# Designing a nanobody against a KH domain helix

A tyrosine stands among small alanines on a helix of the target, a K Homology (KH) domain-containing protein from Bilateria. Glutamates and arginines lie nearby, so the site mixes nonpolar surface with both kinds of charge. All structures here come from modelling, and every effect on binding is a prediction drawn from those models.

Target sequence: MLDITRDRPVKVAVKVAVPVRDHPKFNFVGKLLGPKGNSMKRLQEETMCKMAVLGRGSMRDRKKEEEMRASGDSRYAHLFEDLHVEISTFAAPAEAHARIAYALAEVRRFLVPRN

Starting nanobody: QVQLQESGGGLVQAGGSLTLSCAVSGLISSIDRVGWFRQAPGKEREFVAAIKLSNDGPYYTDSVKGRFTISRDNAKNTVFLQMNSLKPEDTAVYYCAALKKSKSGSGSFGSNSYYWGQGTQVTVSS

Co-folded model of the target and the binder:
């Protein structure tokens, strides 16, 4: 019996661009996080992936975002990048890639504005 | 208890097509998704495609996007993998796999996460 979970674990990570230029008035961060962050929490649990909304526009408080970006603190260096979702997981290679493929599909559902 | 039976493998020329079938029997309500993994000689097993049973949502590894289509016949509990524009690099044993549901958020680290079929050989000649 083949067991894809017994191989040595690896970290697999991808970035997904948020199409803010295509939809400048749409609140993608709010949709991804959902009320009290519950949509993002559910996404992470279901996909078994860690997810973070990073880049310019990722912080609710724009004044604080500008302050943190200007501080030079490496923890906020991502604020120089365009808005994206970072997705990562740690698992045996075949499982890790299966999780990432599923996570990409699920996150992309949130990146299409509904009218 | 779930059993998986693959069929449809074979020898095909590059550029050709094959359809793999996976008949799913047993306690299907315990299954979250059904999909395919493959393993070529001397290579690690890799994910190919899967379909989420709750909403028939398909997803694919990048190397097969646009060429492979996964689909489902709910009446017969059968999952299909339509493989078009086949390349020699697609040569492998293809395994149907069913991921068990988890309510407790159990990790993917246990061997009990999947049910497996016996595998079907796909050989793509150049």
């Amino acid at each position: 019996m083949l067991d894809i979970t017994r191989d040595r674990p690896v970290k697999v990570a991808v970035k997904v661009a948020v199409p803010v230029r295509d939809h400048p008035k749409f609140n993608f961060v709010g949709k991804l996080l959902g009320p009290k962050g519950n949509s993002m929490k559910r996404l992470q649990e279901e996909t078994m992936c860690k997810m973070a909304v990073l880049g310019r526009g990722s912080m609710r408080d724009r004044k604080k975002e500008e302050e943190m970006r200007a501080s030079g603190d490496s923890r906020y260096a991502h604020l120089f990048e365009d808005l994206h979702v970072e997705i990562s997981t740690f698992a045996a290679p075949a499982e890790a890639h299966a999780r990432i493929a599923y996570a990409l599909a699920e996150v992309r559902r949130f990146l299409v504005p509904r009218n | 208890q779930v059993q998986l039976q693959e069929s449809g493998g074979g020898l095909v020329q590059a550029g050709g097509s094959l359809t793999l079938s996976c008949a799913v029997s047993g306690l299907i309500s315990s299954i979250d998704r059904v999909g395919w993994f493959r393993q070529a000689p001397g290579k690690e097993r890799e994910f190919v495609a899967a379909i989420k049973l709750s909403n028939d949502g398909p997803y694919y590894t990048d190397s097969v996007k646009g060429r492979f289509t996964i689909s489902r016949d709910n009446a017969k509990n059968t999952v299909f993998l339509q493989m078009n524009s086949l390349k020699p690099e697609d040569t492998a044993v293809y395994y149907c796999a069913a991921l068990k549901k988890s309510k407790s958020g159990s990790g993917s680290f246990g061997s009990n996460s999947y049910y497996w079929g016996q595998g079907t050989q796909v050989t793509v000649s150049s």

Numbering runs sequentially along each chain, with no antibody scheme. Initially, binder R33, K52 and Y59 gather around the tyrosine, target Y102. Framework residues F37 and F47 cover target A94, A98 and A101, while Y114 in CDR3 hydrogen-bonds to target E95. All substitutions are in the binder, and each variant is made from and compared with the reference, the best design so far.

## R33V/K52R/G57I

R33V/K52R/G57I brings a large predicted loss. R33 in CDR1 and K52 in CDR2 both lean on target Y102 in the reference, while G57 in CDR2 has no steady partner. The variant cannot be placed confidently. Altering both long side chains beside the tyrosine may be costly, but their effects are inseparable from that of I57.

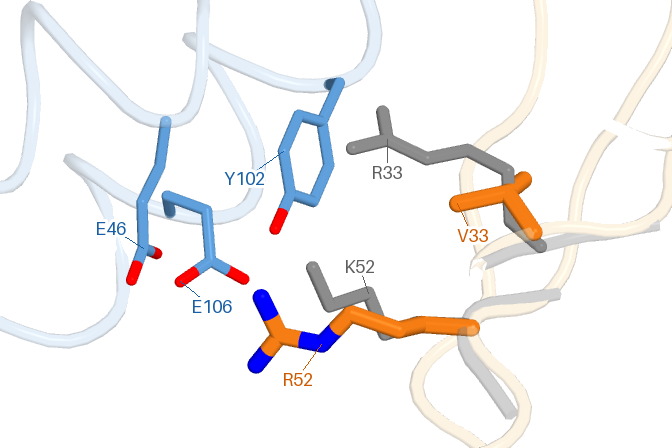
K52R and R33V are laid onto the reference pose near target E46, Y102 and E106, with old side chains gray, new ones orange and target residues blue. Throughout, dashed lines are the polar contacts of just the one model drawn; a bond that most other predictions lack is treated as absent in the text.

## Y59T/S111Y/Y114L

The predicted loss from Y59T/S111Y/Y114L is large. Threonine at CDR2 position 59 gives up the ring that covered target A101 and Y102, and leucine at 114 cannot hydrogen-bond to target E95. The nanobody adopts another pose, with L114 against target D73, Y76 and F80 and T59 grazing R56 and D82. CDR3 position 111 finds no lasting contact either way. Removing two aromatic anchors plausibly explains the move.

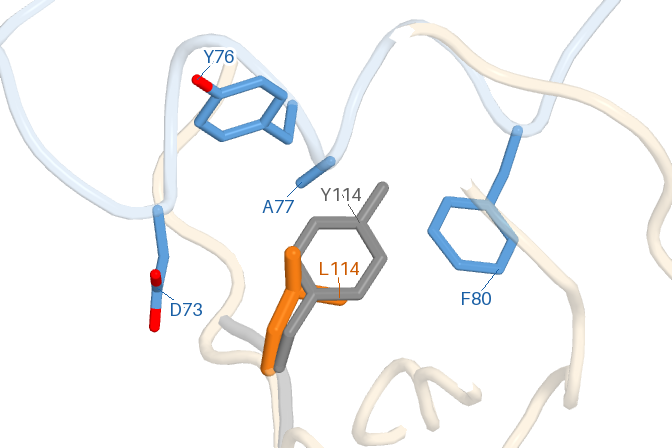
Y114L appears with target D73, Y76, A77 and F80, the old binder laid onto the new pose.

## G57S/S108F

G57S/S108F gives a predicted loss. Neither position has a steady partner beforehand; afterward, S57 only brushes target R109 and F108 in CDR3 remains unengaged. Nearby, binder K52 leaves target Y102 as F47 reaches it, and Y59 trades target A101 for A105 and a hydrogen bond to E106. These mixed changes do not clearly explain the result.

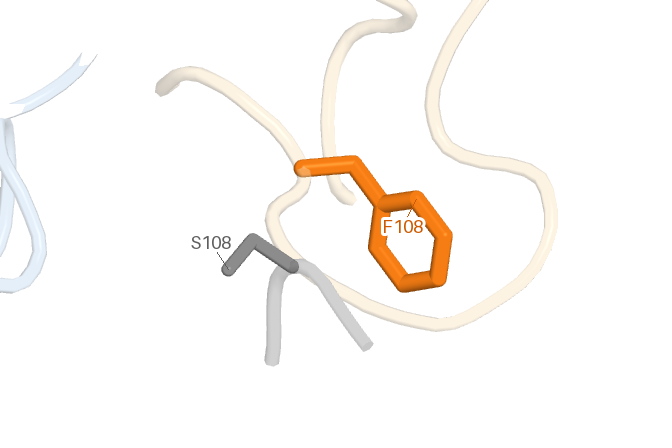
S108F is shown with the old binder laid onto the new pose and no target residue close enough to draw.

## G57L/Y59F/G110R

G57L/Y59F/G110R yields a predicted gain and becomes the reference. Where glycine offered no side chain, L57 lies against target A105, E106 and R109, extending coverage along the helix. F59 keeps the tyrosine's packing on target A101 and Y102, suggesting that the hydroxyl is dispensable. Position 110 in CDR3 still has no regular partner. The added packing is a plausible cause, though no substitution is tested alone.

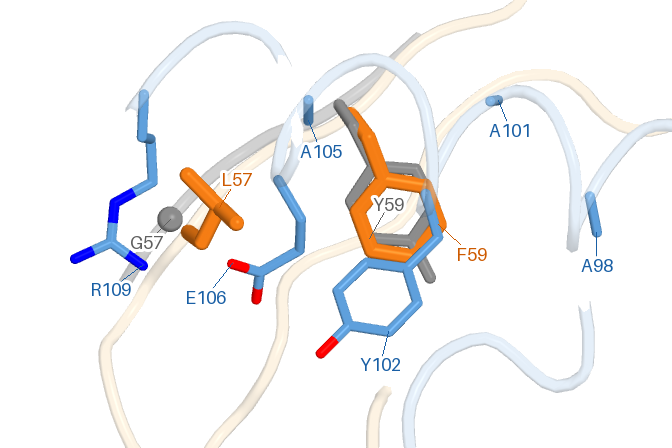
Y59F and G57L are shown beside target A98, A101, Y102, A105, E106 and R109.

## F59W/F109W/N112W

With F59W/F109W/N112W, the predicted loss is large. W59 retains target A101 and Y102 and adds a hydrogen bond to the A98 backbone. In CDR3, W109 presses on target M48 and R99, which F109 only skimmed, while W112 abandons the asparagine's hydrogen bond to target E95 for packing on M48. Binder R33 also bonds to the target E46 backbone. The lost polar contact or the bulky rings may outweigh these additions, but the contacts leave this unresolved.

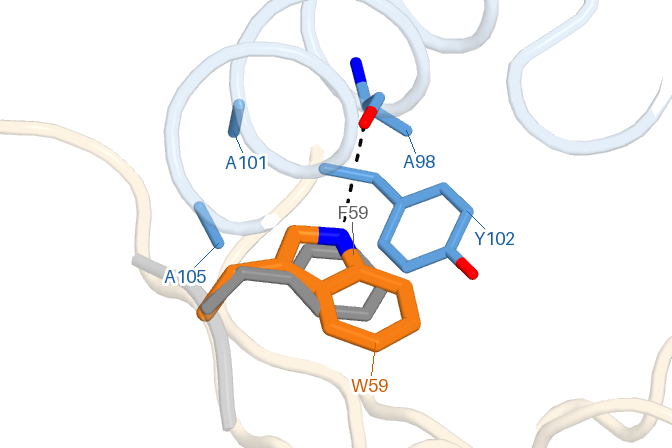
F59W is drawn with target A98, A101, Y102 and A105.

## F59V/F109Y

A large predicted loss follows F59V/F109Y, and no reliable pose emerges. Valine is probably too short to replace the ring on target A101 and Y102. Y109 meanwhile adds a hydroxyl to a side chain in light contact with target M48 and R99. Either could be responsible.

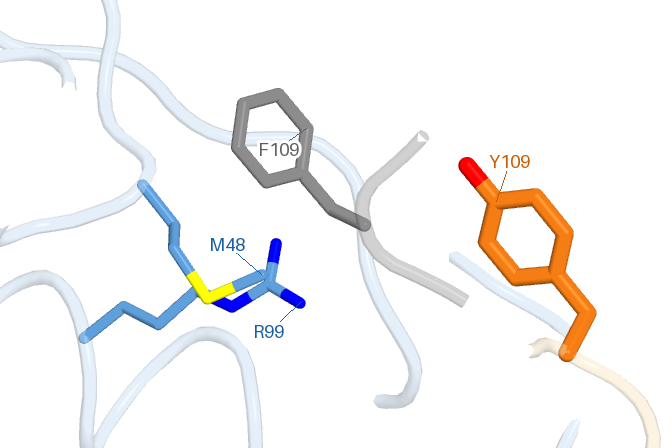
F109Y is laid onto the reference pose near target M48 and R99.

## L57F/F59M/N112G

L57F/F59M/N112G produces a large predicted loss, leaving the binding arrangement uncertain. It puts a rigid ring where leucine meets target A105, E106 and R109, and a flexible chain where phenylalanine meets A101 and Y102. Glycine also removes the amide that bonds to target E95. Both CDR2 and CDR3 may lose their fit.

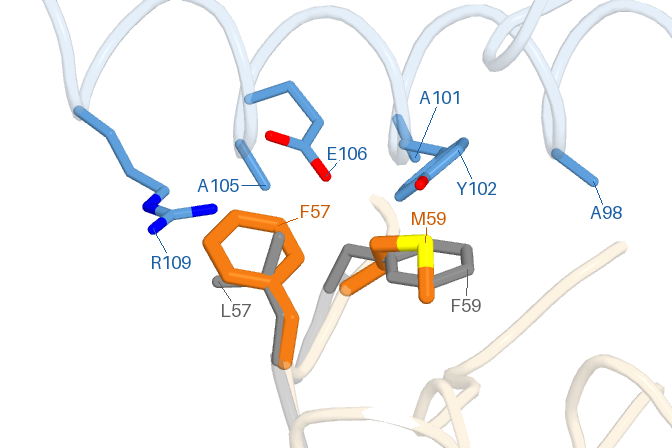
F59M and L57F are overlaid on the reference pose beside target A101, Y102, A105, E106 and R109.

## R33I/L57R

R33I/L57R delivers a predicted gain and is carried forward as the reference. R57 gives up leucine's packing on target A105 but forms a salt bridge with E106. It still packs against target R109, despite their like charges. I33 lacks the arginine's contact with target Y102, while binder S108 now packs on that ring and hydrogen-bonds to target E46, including a link between their backbones.

CDR3 sits differently in this design: F109 nestles among target E95, A98, R99 and Y102, R110 reaches E45 and M48, and N112 rests on T5. The shorter residue at 33 may make room for the loop, although its contribution cannot be separated from the new salt bridge.

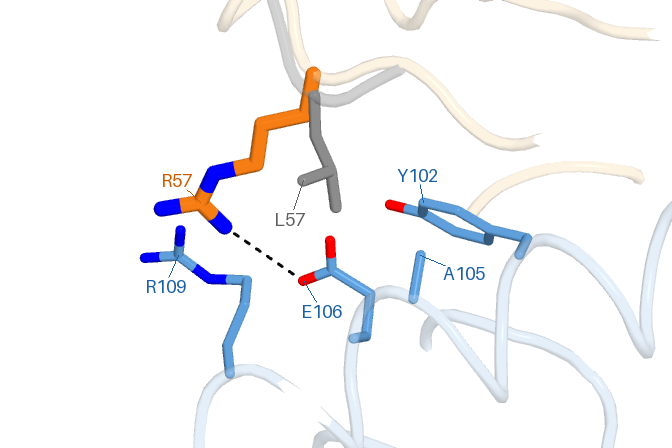
L57R is shown with target Y102, A105, E106 and R109.

## F59Y/R110E/N112D

F59Y/R110E/N112D incurs a large predicted loss, with no dependable model of the complex. Y59 restores the original ring that faced target A101 and Y102. E110 cannot donate the arginine's hydrogen bond to the target E45 backbone, and D112 introduces charge beside target T5. Adding acids near a glutamate-rich surface seems a likelier problem than restoring the hydroxyl.

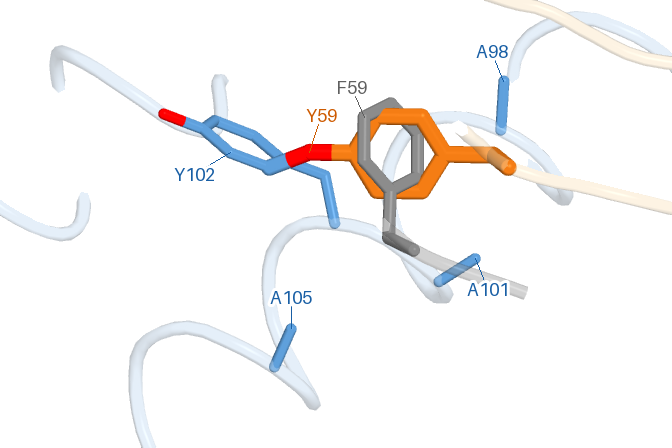
F59Y appears beside target A98, A101, Y102 and A105.

## G107N/F109Y/Y114L

For G107N/F109Y/Y114L, the outcome is a large predicted loss. The pose changes: Y109 leaves the phenylalanine's site beside target Y102 for P9 and F90, and CDR3 position 107 drifts from the edge of target E45 and E46 toward M48, F90 and R99. L114 touches target A94 and E95 but loses the tyrosine's hydrogen bond to E95 and its packing on I4 and T5. Both variants containing Y114L change pose, hinting that this tyrosine helps orient the binder.

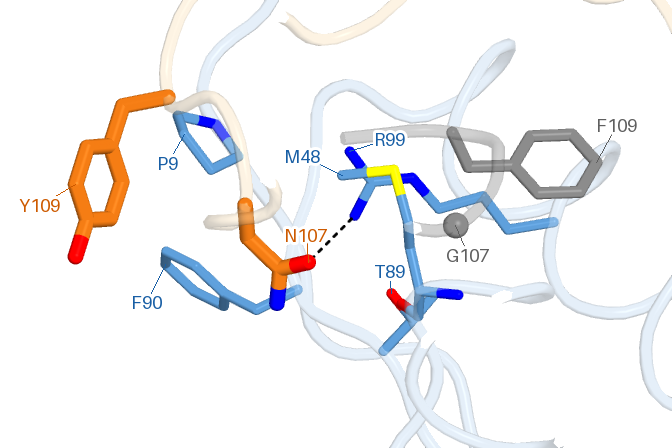
F109Y and G107N appear with target P9, M48, F90 and R99, the old binder laid onto the new pose.

## F59I/F109Q/R110N

F59I/F109Q/R110N results in a large predicted loss and an unresolved pose. Both phenylalanines flanking target Y102 disappear, one replaced by a branched chain and the other by a polar amide. N110 may also be too short to match arginine's reach to target E45 and M48.

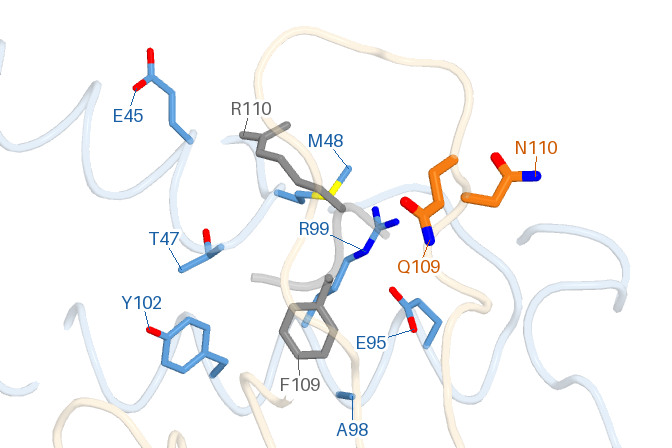
F109Q and R110N are laid onto the reference pose near target E45, M48, E95, A98, R99 and Y102.

## P58M/S106Y

P58M/S106Y leads to a large predicted loss, and the model settles on no clear placement. P58 in CDR2 only grazes target A105, and S106 in CDR3 has no steady partner, so direct contacts explain little. Proline may help shape the backbone between R57 and F59, or tyrosine may disturb CDR3.

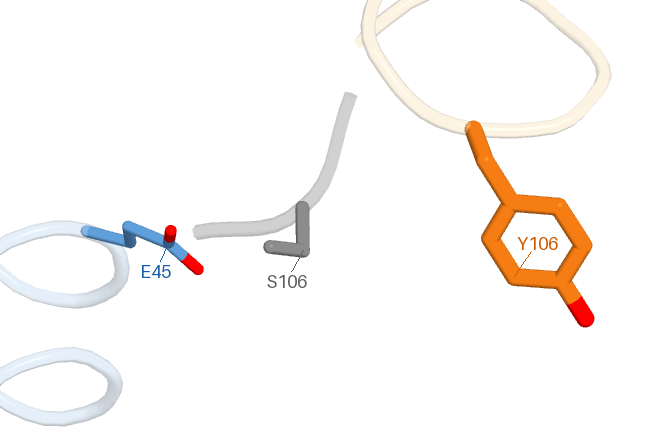
S106Y is overlaid on the reference pose near target E45.

## K52R/F109Y

K52R/F109Y carries a large predicted loss, with no trustworthy pose. In the reference, K52 forms a salt bridge with target E46 and packs on Y102. Arginine keeps the charge but has a broader tip, while Y109 adds a hydroxyl to the ring lying against target A98, R99 and Y102. This region may be sensitive to shape even when the chemistry is similar.

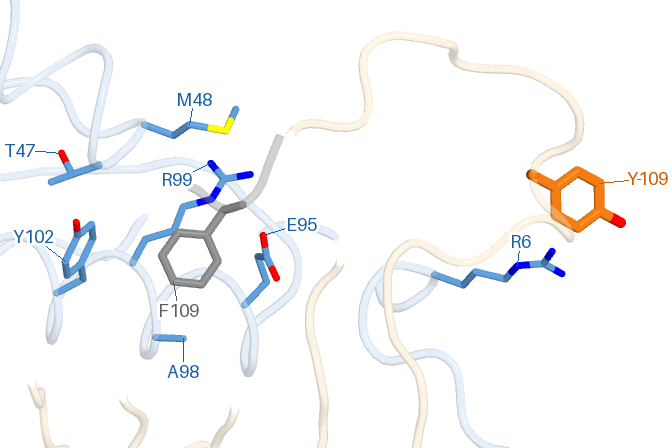
F109Y is placed on the reference pose among target M48, E95, A98, R99 and Y102.

## K52F/R110H/N112L

Another large predicted loss comes with K52F/R110H/N112L, whose position on the target is uncertain. F52 cannot form the salt bridge to target E46, H110 has less reach toward E45 and M48, and L112 replaces the amide beside T5. Less positive charge facing the target's glutamates is a plausible cause.

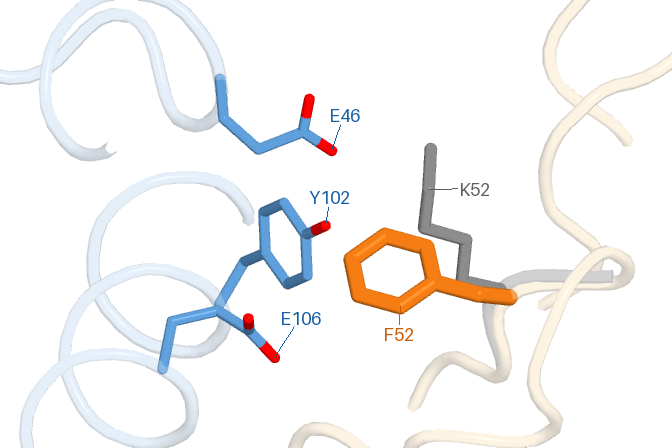
K52F is laid onto the reference pose near target E46, Y102 and E106.

## F59P/G107N/R110K

F59P/G107N/R110K shows a large predicted loss and no convincing pose. Proline removes the ring on target A101 and Y102 and constrains the backbone, while N107 adds bulk at the edge of target E45 and E46. K110 preserves the charge near E45, but these accompanying changes obscure whether lysine could stand in for arginine.

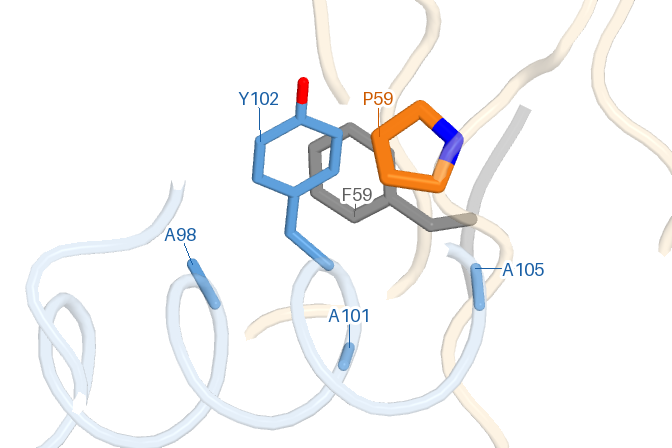
F59P is overlaid on the reference pose beside target A98, A101, Y102 and A105.

## P58S/F59I/G107L

P58S/F59I/G107L ends in a large predicted loss, without a well-defined complex. Serine may loosen CDR2 beside target A105, and isoleucine lacks the flat face that meets A101 and Y102. Leucine replaces a flexible glycine near target E45 and E46, so loop shape and packing may both suffer.

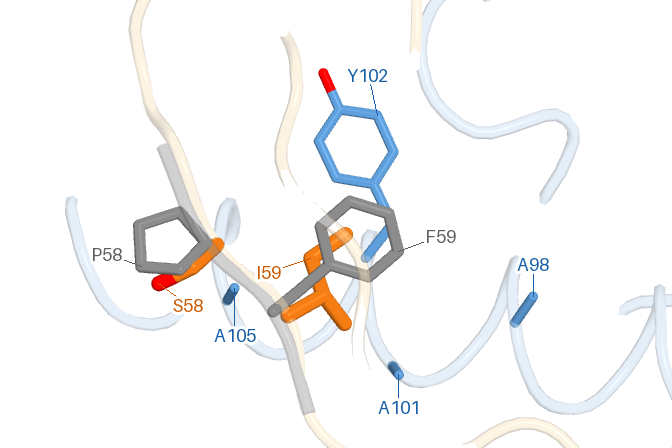
F59I and P58S are laid onto the reference pose near target A98, A101, Y102 and A105.

## The resulting design

The best design is the R33I/L57R variant, which differs from the start by R33I/G57R/Y59F/G110R. It shows a large predicted gain over the starting nanobody, and its interface is modelled with confidence.

Final sequence: QVQLQESGGGLVQAGGSLTLSCAVSGLISSIDIVGWFRQAPGKEREFVAAIKLSNDRPFYTDSVKGRFTISRDNAKNTVFLQMNSLKPEDTAVYYCAALKKSKSGSGSFRSNSYYWGQGTQVTVSS

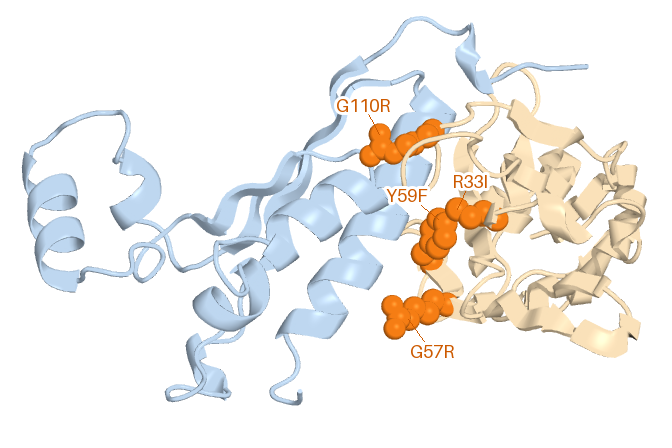
The whole final complex shows the target in pale blue and the binder in pale orange, with side chains that differ from the start as orange spheres.

## What this target wants from a binder

The predictions favor aromatic coverage of the helix around target Y102. Binder F59 covers A101 and Y102, F109 lies against E95, A98, R99 and Y102, and framework F37 and F47 extend the packing toward A94 and H97. Binder Y114 hydrogen-bonds to target E95 and, with W116, packs against the target's N-terminal segment.

Around this core, the models favor long, positive side chains: binder K52 for target E46, R57 for E106, and R110 for the E45 backbone and M48. Small, polar binder S108 also bonds to target E46, and position 33 can be nonpolar without touching the target. Like charges remain close between binder E44 and target D7, binder K65 and target R108, and binder R57 and target R109; their cost is not established.

The predictions discourage nonaromatic residues at binder position 59, replacing K52, F109 or Y114, acids at 110 and 112, and changes to P58 or G107. Adding large rings to CDR3 also accompanies predicted losses. Each warning comes from combined substitutions, so it applies more firmly to those combinations than to any single residue.